Student: A tyrosine on one of the target's helices, right beside an aspartate, stands out at this site. The target is a helix-turn-helix protein from Oscillospiraceae, possibly just one domain of it, and the binder is a nanobody.

Target sequence: MRAYLVELRKKHDLSQQDVADYVGISRQYYNAIENGIRQKKMDVTLITKFADLFKTSLQRICDAESEWQDENQ

Starting nanobody: QVQLQESGGGLVQPGGSLRLSCAASGSPVRISLMGWYRQPPGKQREWVATIFRNGYINYADSVKGRFAISRDNAKNTVYLQMNDLKPEDTAVYYCNASRNGVHSWGQGTQVTVSS

How do they meet?

Tutor: Numbering runs sequentially along each chain, with no antibody scheme. That tyrosine is the target's Y22, and the aspartate is D21. The nanobody's CDR1 and CDR3 reach D21, while CDR2 covers Y22, L14, L53 and their neighbors. All structures and binding effects here are computed estimates, with no experimental test behind them. Each variant is compared with the baseline, the best design so far.

Student: What does H103K do in the nanobody's CDR3?

Tutor: The calculation disfavors it. H103 hydrogen-bonds to the backbone of the target's D21, and with lysine the model finds no reliable binding arrangement. A positive charge near an aspartate sounds attractive, but a long, flexible side chain may be poor at replacing that backbone bond.

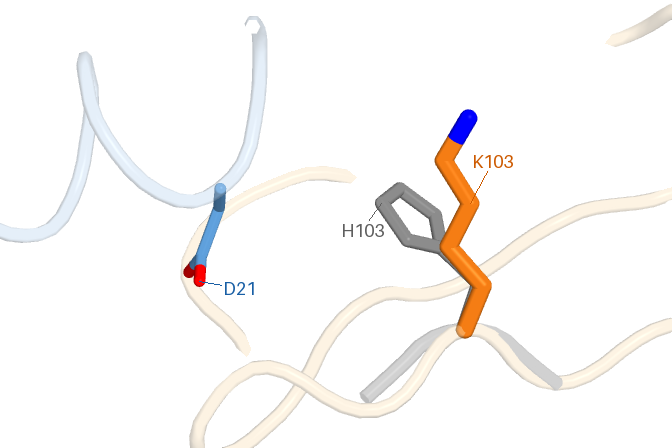
H103K near target D21, with the variant laid onto the earlier pose, the old side chain gray, the new one orange and the target blue. These views use one predicted model apiece and draw its polar contacts as dashes; the text follows the consensus of the predictions, so the two can differ.

Student: And L33K, in CDR1?

Tutor: It is strongly disfavored. L33 rests against the target's D21, and the lysine variant has no dependable pose. Even beside an acidic residue, this position seems to suit a compact, nonpolar side chain better than a charged one.

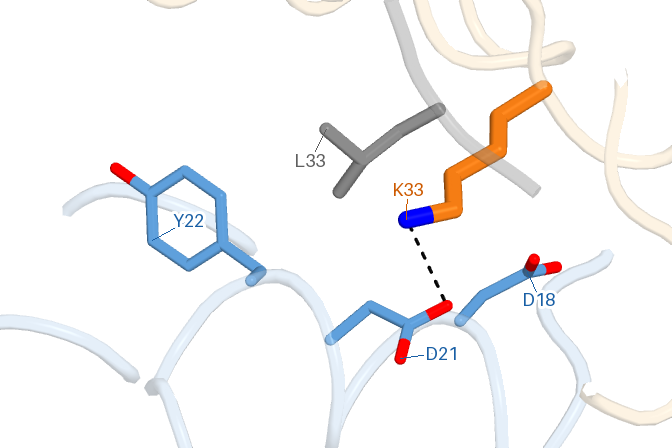
L33K with target D18, D21 and Y22.

Student: What about N58A, in CDR2?

Tutor: The calculation is essentially indifferent, so N58 stays. The asparagine hydrogen-bonds to the backbone of the target's D52, whereas alanine only grazes D52, L53 and K55. That hydrogen bond apparently adds little, perhaps because water serves both partners about as well.

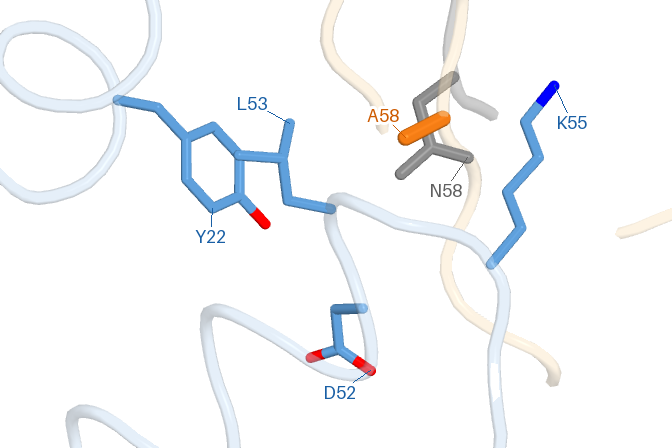
N58A with target Y22, D52, L53 and K55.

Student: How does G101V fare in CDR3?

Tutor: It is disfavored. G101 bonds to the target's D21 through its backbone, and with valine the complex becomes uncertain. Valine branches close to the main chain, so it may crowd this spot or restrict the loop shape that makes the bond possible.

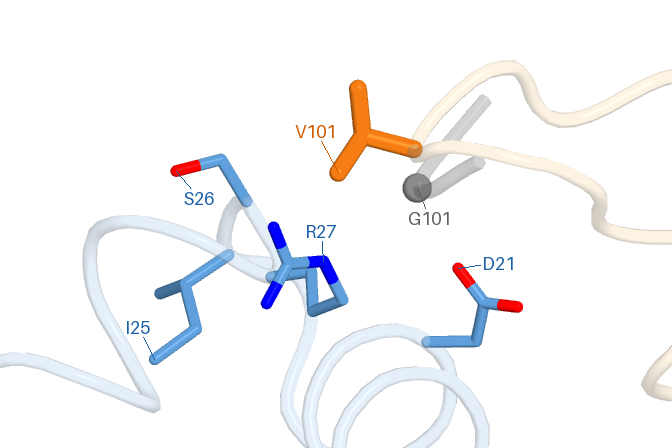
G101V with target D21, I25, S26 and R27.

Student: What happens with I57G, in CDR2?

Tutor: It comes out about even and is not kept. Position 57 bonds to the target's K55 through its backbone, which glycine does too. Elsewhere, the nanobody's N54 gains a bond to the target's H12 backbone and Y56 gains contact with L53, while S98 and G101 lose their hold on D21. Those shifts may roughly cancel.

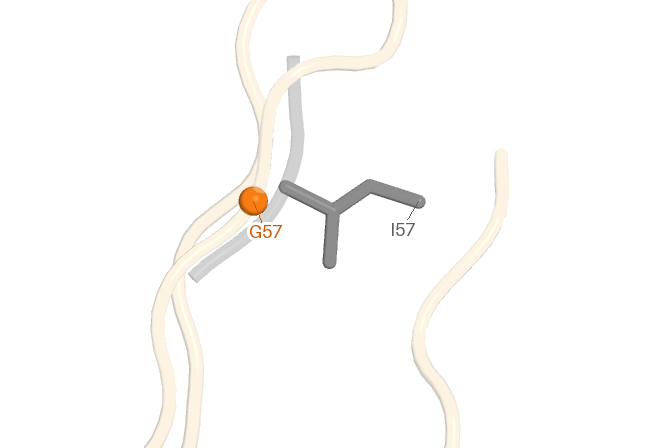
I57G, with no target residue close enough to be drawn.

Student: And Y56N, next door?

Tutor: The calculation goes against it. Y56 lies against the target's H12, L14 and K55, and hydrogen-bonds to H12 and the backbone of L53. With asparagine, no convincing pose emerges. An amide can form hydrogen bonds, but it probably lacks the reach and broad surface to span these residues.

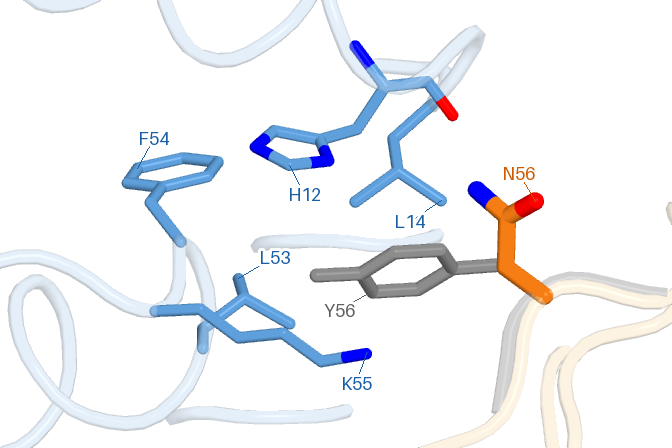
Y56N laid onto the earlier pose, with target H12, L14, L53, F54 and K55.

Student: What does N54V do in the same loop?

Tutor: It is heavily disfavored. N54 hydrogen-bonds to the backbone of D13, in a loop of the target, and the valine variant cannot be placed with confidence. Valine has no polar group to offer that backbone, and its branching may also strain the CDR2 turn.

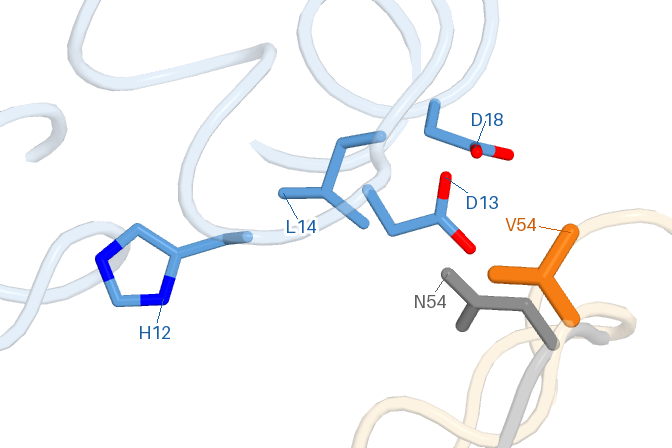
N54V with target H12, D13, L14 and D18.

Student: What about F52K, also in CDR2?

Tutor: The calculation disfavors it by a wide margin. F52 nestles among the target's L14, D18, Y22 and L53, and with lysine the pose is unresolved. Apart from D18, these surroundings are largely nonpolar, so the substitution probably gives up a well-fitting ring and forces a charge against leucines.

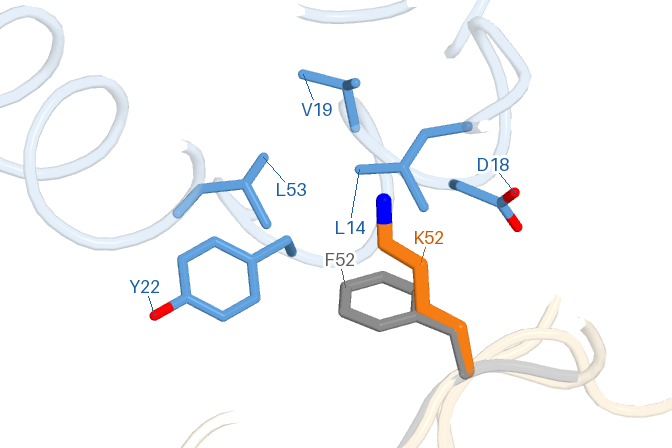
F52K laid onto the earlier pose, with target L14, D18, V19, Y22 and L53.

Student: How does G101S compare with the baseline?

Tutor: The two are about level, so glycine stays. Serine preserves the backbone bond to the target's D21 and adds hydrogen bonds to Q17, D21 and the backbone of I25. The position therefore tolerates a small polar side chain, but the extra bonds bring no clear predicted gain, possibly because they replace bonds to water.

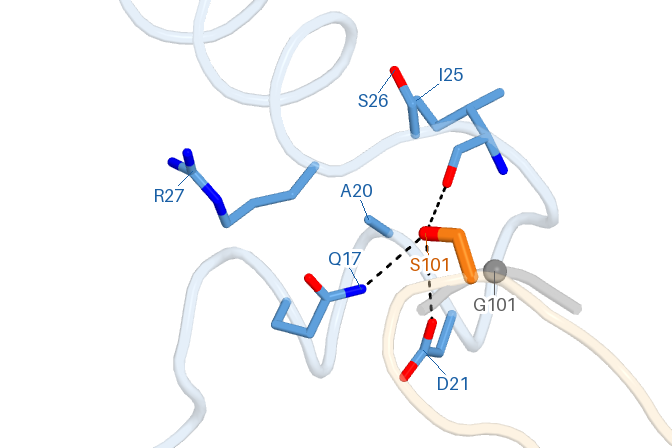
G101S with target Q17, A20, D21, I25, S26 and R27.

Student: And N58K?

Tutor: This one is disfavored. In place of asparagine's bond to the target's D52 backbone, we get a complex too uncertain to read. Since alanine is tolerated, losing that bond is unlikely to be the cause. Lysine's length, or its charge near the target's K55, is a more plausible one.

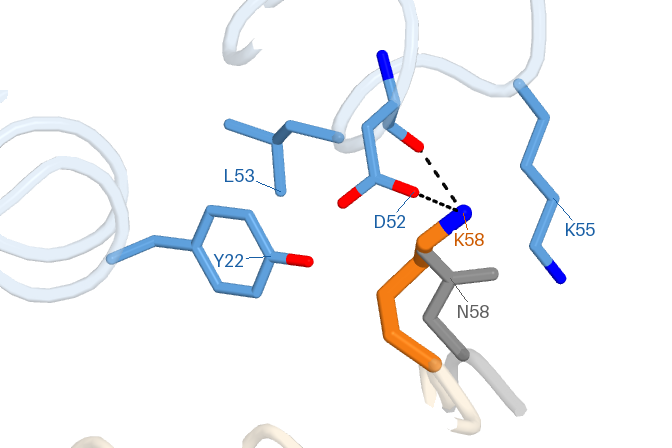
N58K with target Y22, D52, L53 and K55.

Student: What does R30G do in CDR1?

Tutor: The calculation favors it, and it becomes the new baseline. Neither arginine nor glycine makes a consistent contact with the target, so the contacts don't explain the gain. Glycine might let CDR1 settle differently, but that is a guess.

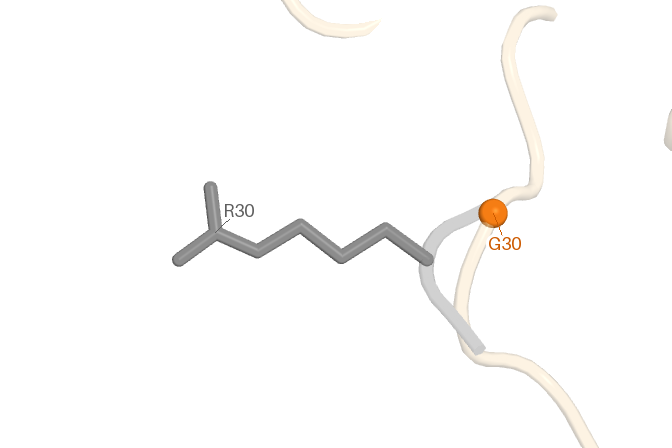
R30G, with no target residue near enough to be drawn.

Student: With G30 in place, how does N54D fare?

Tutor: It is strongly disfavored. Asparagine bonds to the backbone of the target's D13, while aspartate leaves the model without a trustworthy pose. The shape is nearly the same, but aspartate cannot donate a hydrogen bond, and it brings negative charge near the target's D13 and D18. Valine cannot donate either, which suggests that the amide matters.

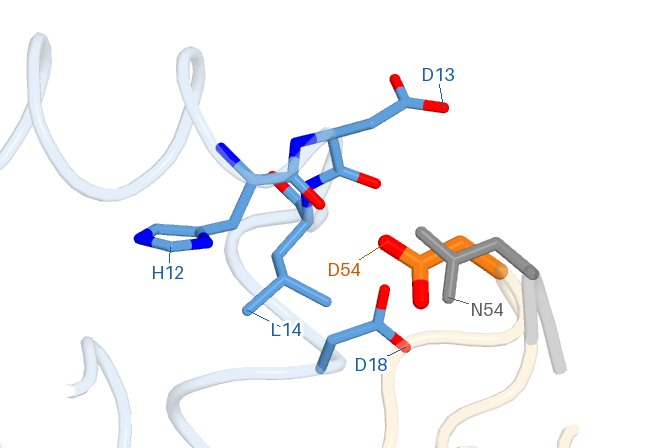
N54D laid onto the earlier pose, with target H12, D13, L14 and D18.

Student: What about S98A, in CDR3?

Tutor: It is favored and joins G30 in the baseline. S98 hydrogen-bonds to the target's D21 in the starting design, but in the G30 design it merely rests against it. Alanine keeps that contact, and the nanobody's N58 gains a hydrogen bond to the target's Y22. Shedding a hydroxyl with no steady partner on the target may lower the cost of burying this position.

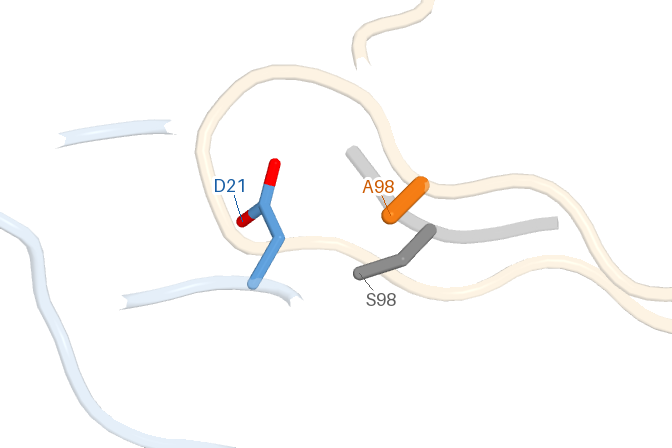
S98A with target D21.

Student: And F52N on that baseline?

Tutor: The calculation comes down heavily against it. The phenyl ring's contacts with the target's L14, D18, Y22 and L53 give way to an undetermined pose. Asparagine is uncharged, so charge cannot be the only problem at this position. It is probably too small and polar to fill the space.

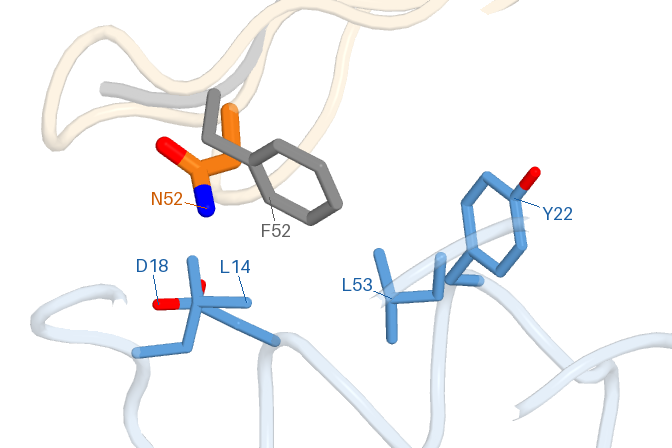
F52N laid onto the earlier pose, with target L14, D18, Y22 and L53.

Student: What does F52I give?

Tutor: It too is strongly disfavored. Isoleucine is nonpolar like phenylalanine, yet it yields no credible pose against the same patch. Hydrophobicity alone seems insufficient, and a shorter, branched side chain may not reach from the target's L14 across to Y22 as the flat ring does.

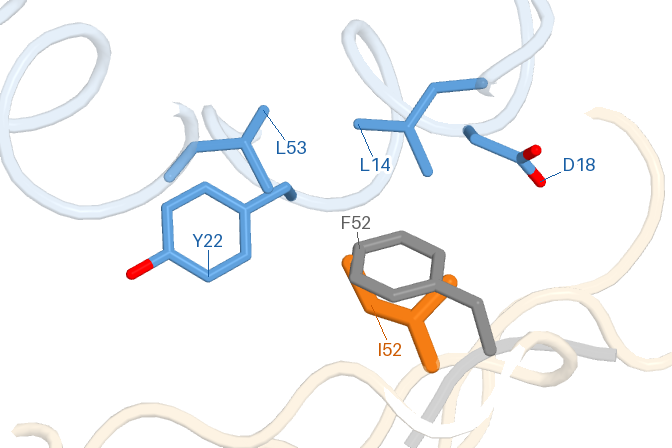
F52I with target L14, D18, Y22 and L53.

Student: How does N58V fare?

Tutor: The calculation favors it, so V58 is carried forward with G30 and A98. Asparagine's hydrogen bonds to the target's Y22 and D52 backbone are exchanged for close contact with Y22, L53 and K55. Valine appears to fill a nonpolar niche that alanine scarcely reaches, without lysine's length or charge, although those variants come from an earlier baseline.

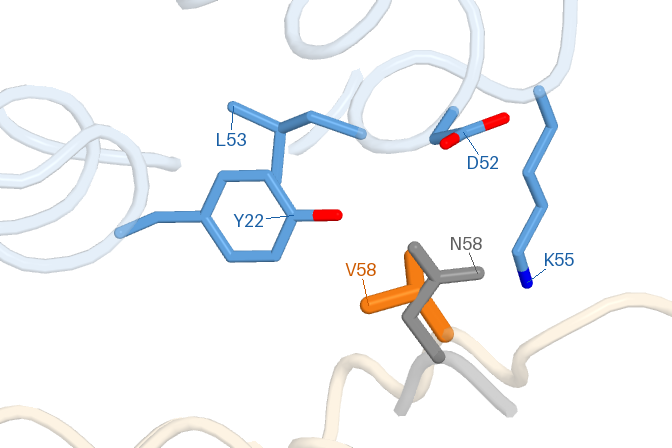
N58V with target Y22, D52, L53 and K55.

Student: What about Y56F?

Tutor: It is disfavored. Phenylalanine still lies against the target's H12, L14, L53 and K55, but the hydrogen bonds to H12 and the L53 backbone disappear. The nanobody's V58 also loses contact with Y22 and K55. Only a hydroxyl is removed, so that group probably helps position this stretch of CDR2. Together with Y56N, this suggests that both the ring and its polar tip count.

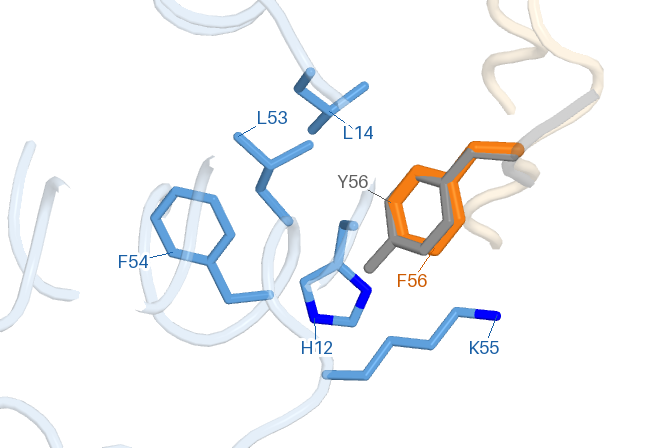
Y56F with target H12, L14, L53, F54 and K55.

Student: And F52H?

Tutor: The calculation strongly disfavors it. Where phenylalanine fits among the target's L14, D18, Y22 and L53, histidine gives no settled pose. It is flat and aromatic, but smaller and more polar. All the replacements at this position are consistent with a need for size, flatness and nonpolar character together.

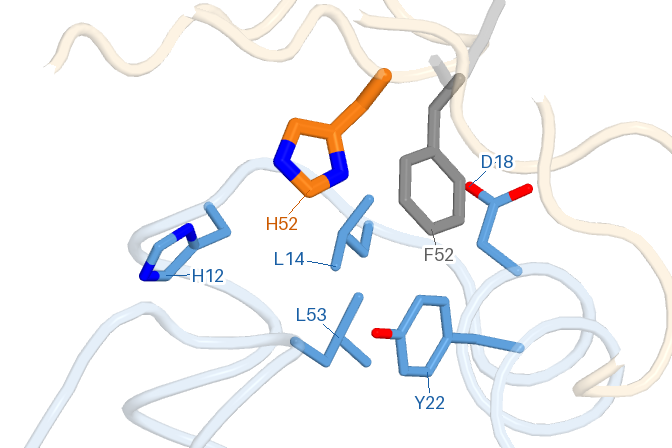
F52H with target H12, L14, D18, Y22 and L53.

Student: Which design comes out best overall?

Tutor: The one combining R30G, S98A and N58V. The calculation favors it over the start by a large margin, and its interface is predicted with confidence.

Final nanobody: QVQLQESGGGLVQPGGSLRLSCAASGSPVGISLMGWYRQPPGKQREWVATIFRNGYIVYADSVKGRFAISRDNAKNTVYLQMNDLKPEDTAVYYCNAARNGVHSWGQGTQVTVSS

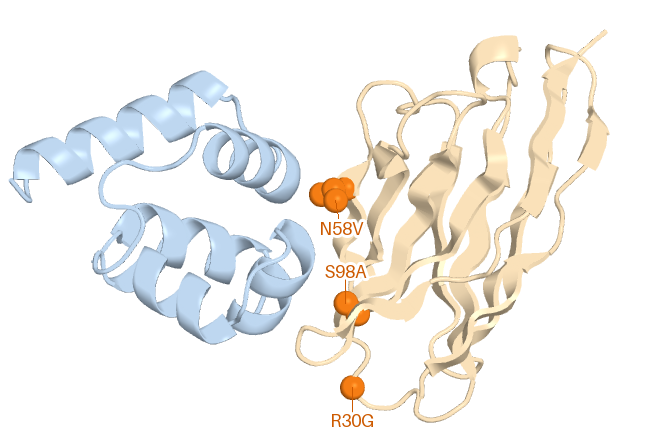
The whole final complex, with the target pale blue, the nanobody pale orange and the side chains that differ from the start as orange spheres.

Student: So what does this target want from a binder?

Tutor: The predictions favor a CDR2 that combines nonpolar fit with well-placed hydrogen bonds. F52 supplies a large, flat ring among the target's L14, D18, Y22 and L53. Y56 needs both its ring and its hydroxyl to bridge H12 and L53, and N54 offers a neutral amide to the backbone of H12 and D13. A compact nonpolar residue suits position 58, which joins the nanobody's L33, W47 and T50 around the target's Y22. Position 57 contributes through its backbone.

Around the target's D21, the predictions favor leucine at binder position 33, alanine at 98, glycine or serine at 101 and histidine at 103, with S32 supplying a further hydrogen bond. Away from the contacts, glycine is preferred to arginine at 30. They argue against lysine at 33, 52, 58 or 103, however acidic the site looks, and against valine at 101, valine or aspartate at 54, and smaller or more polar stand-ins for F52.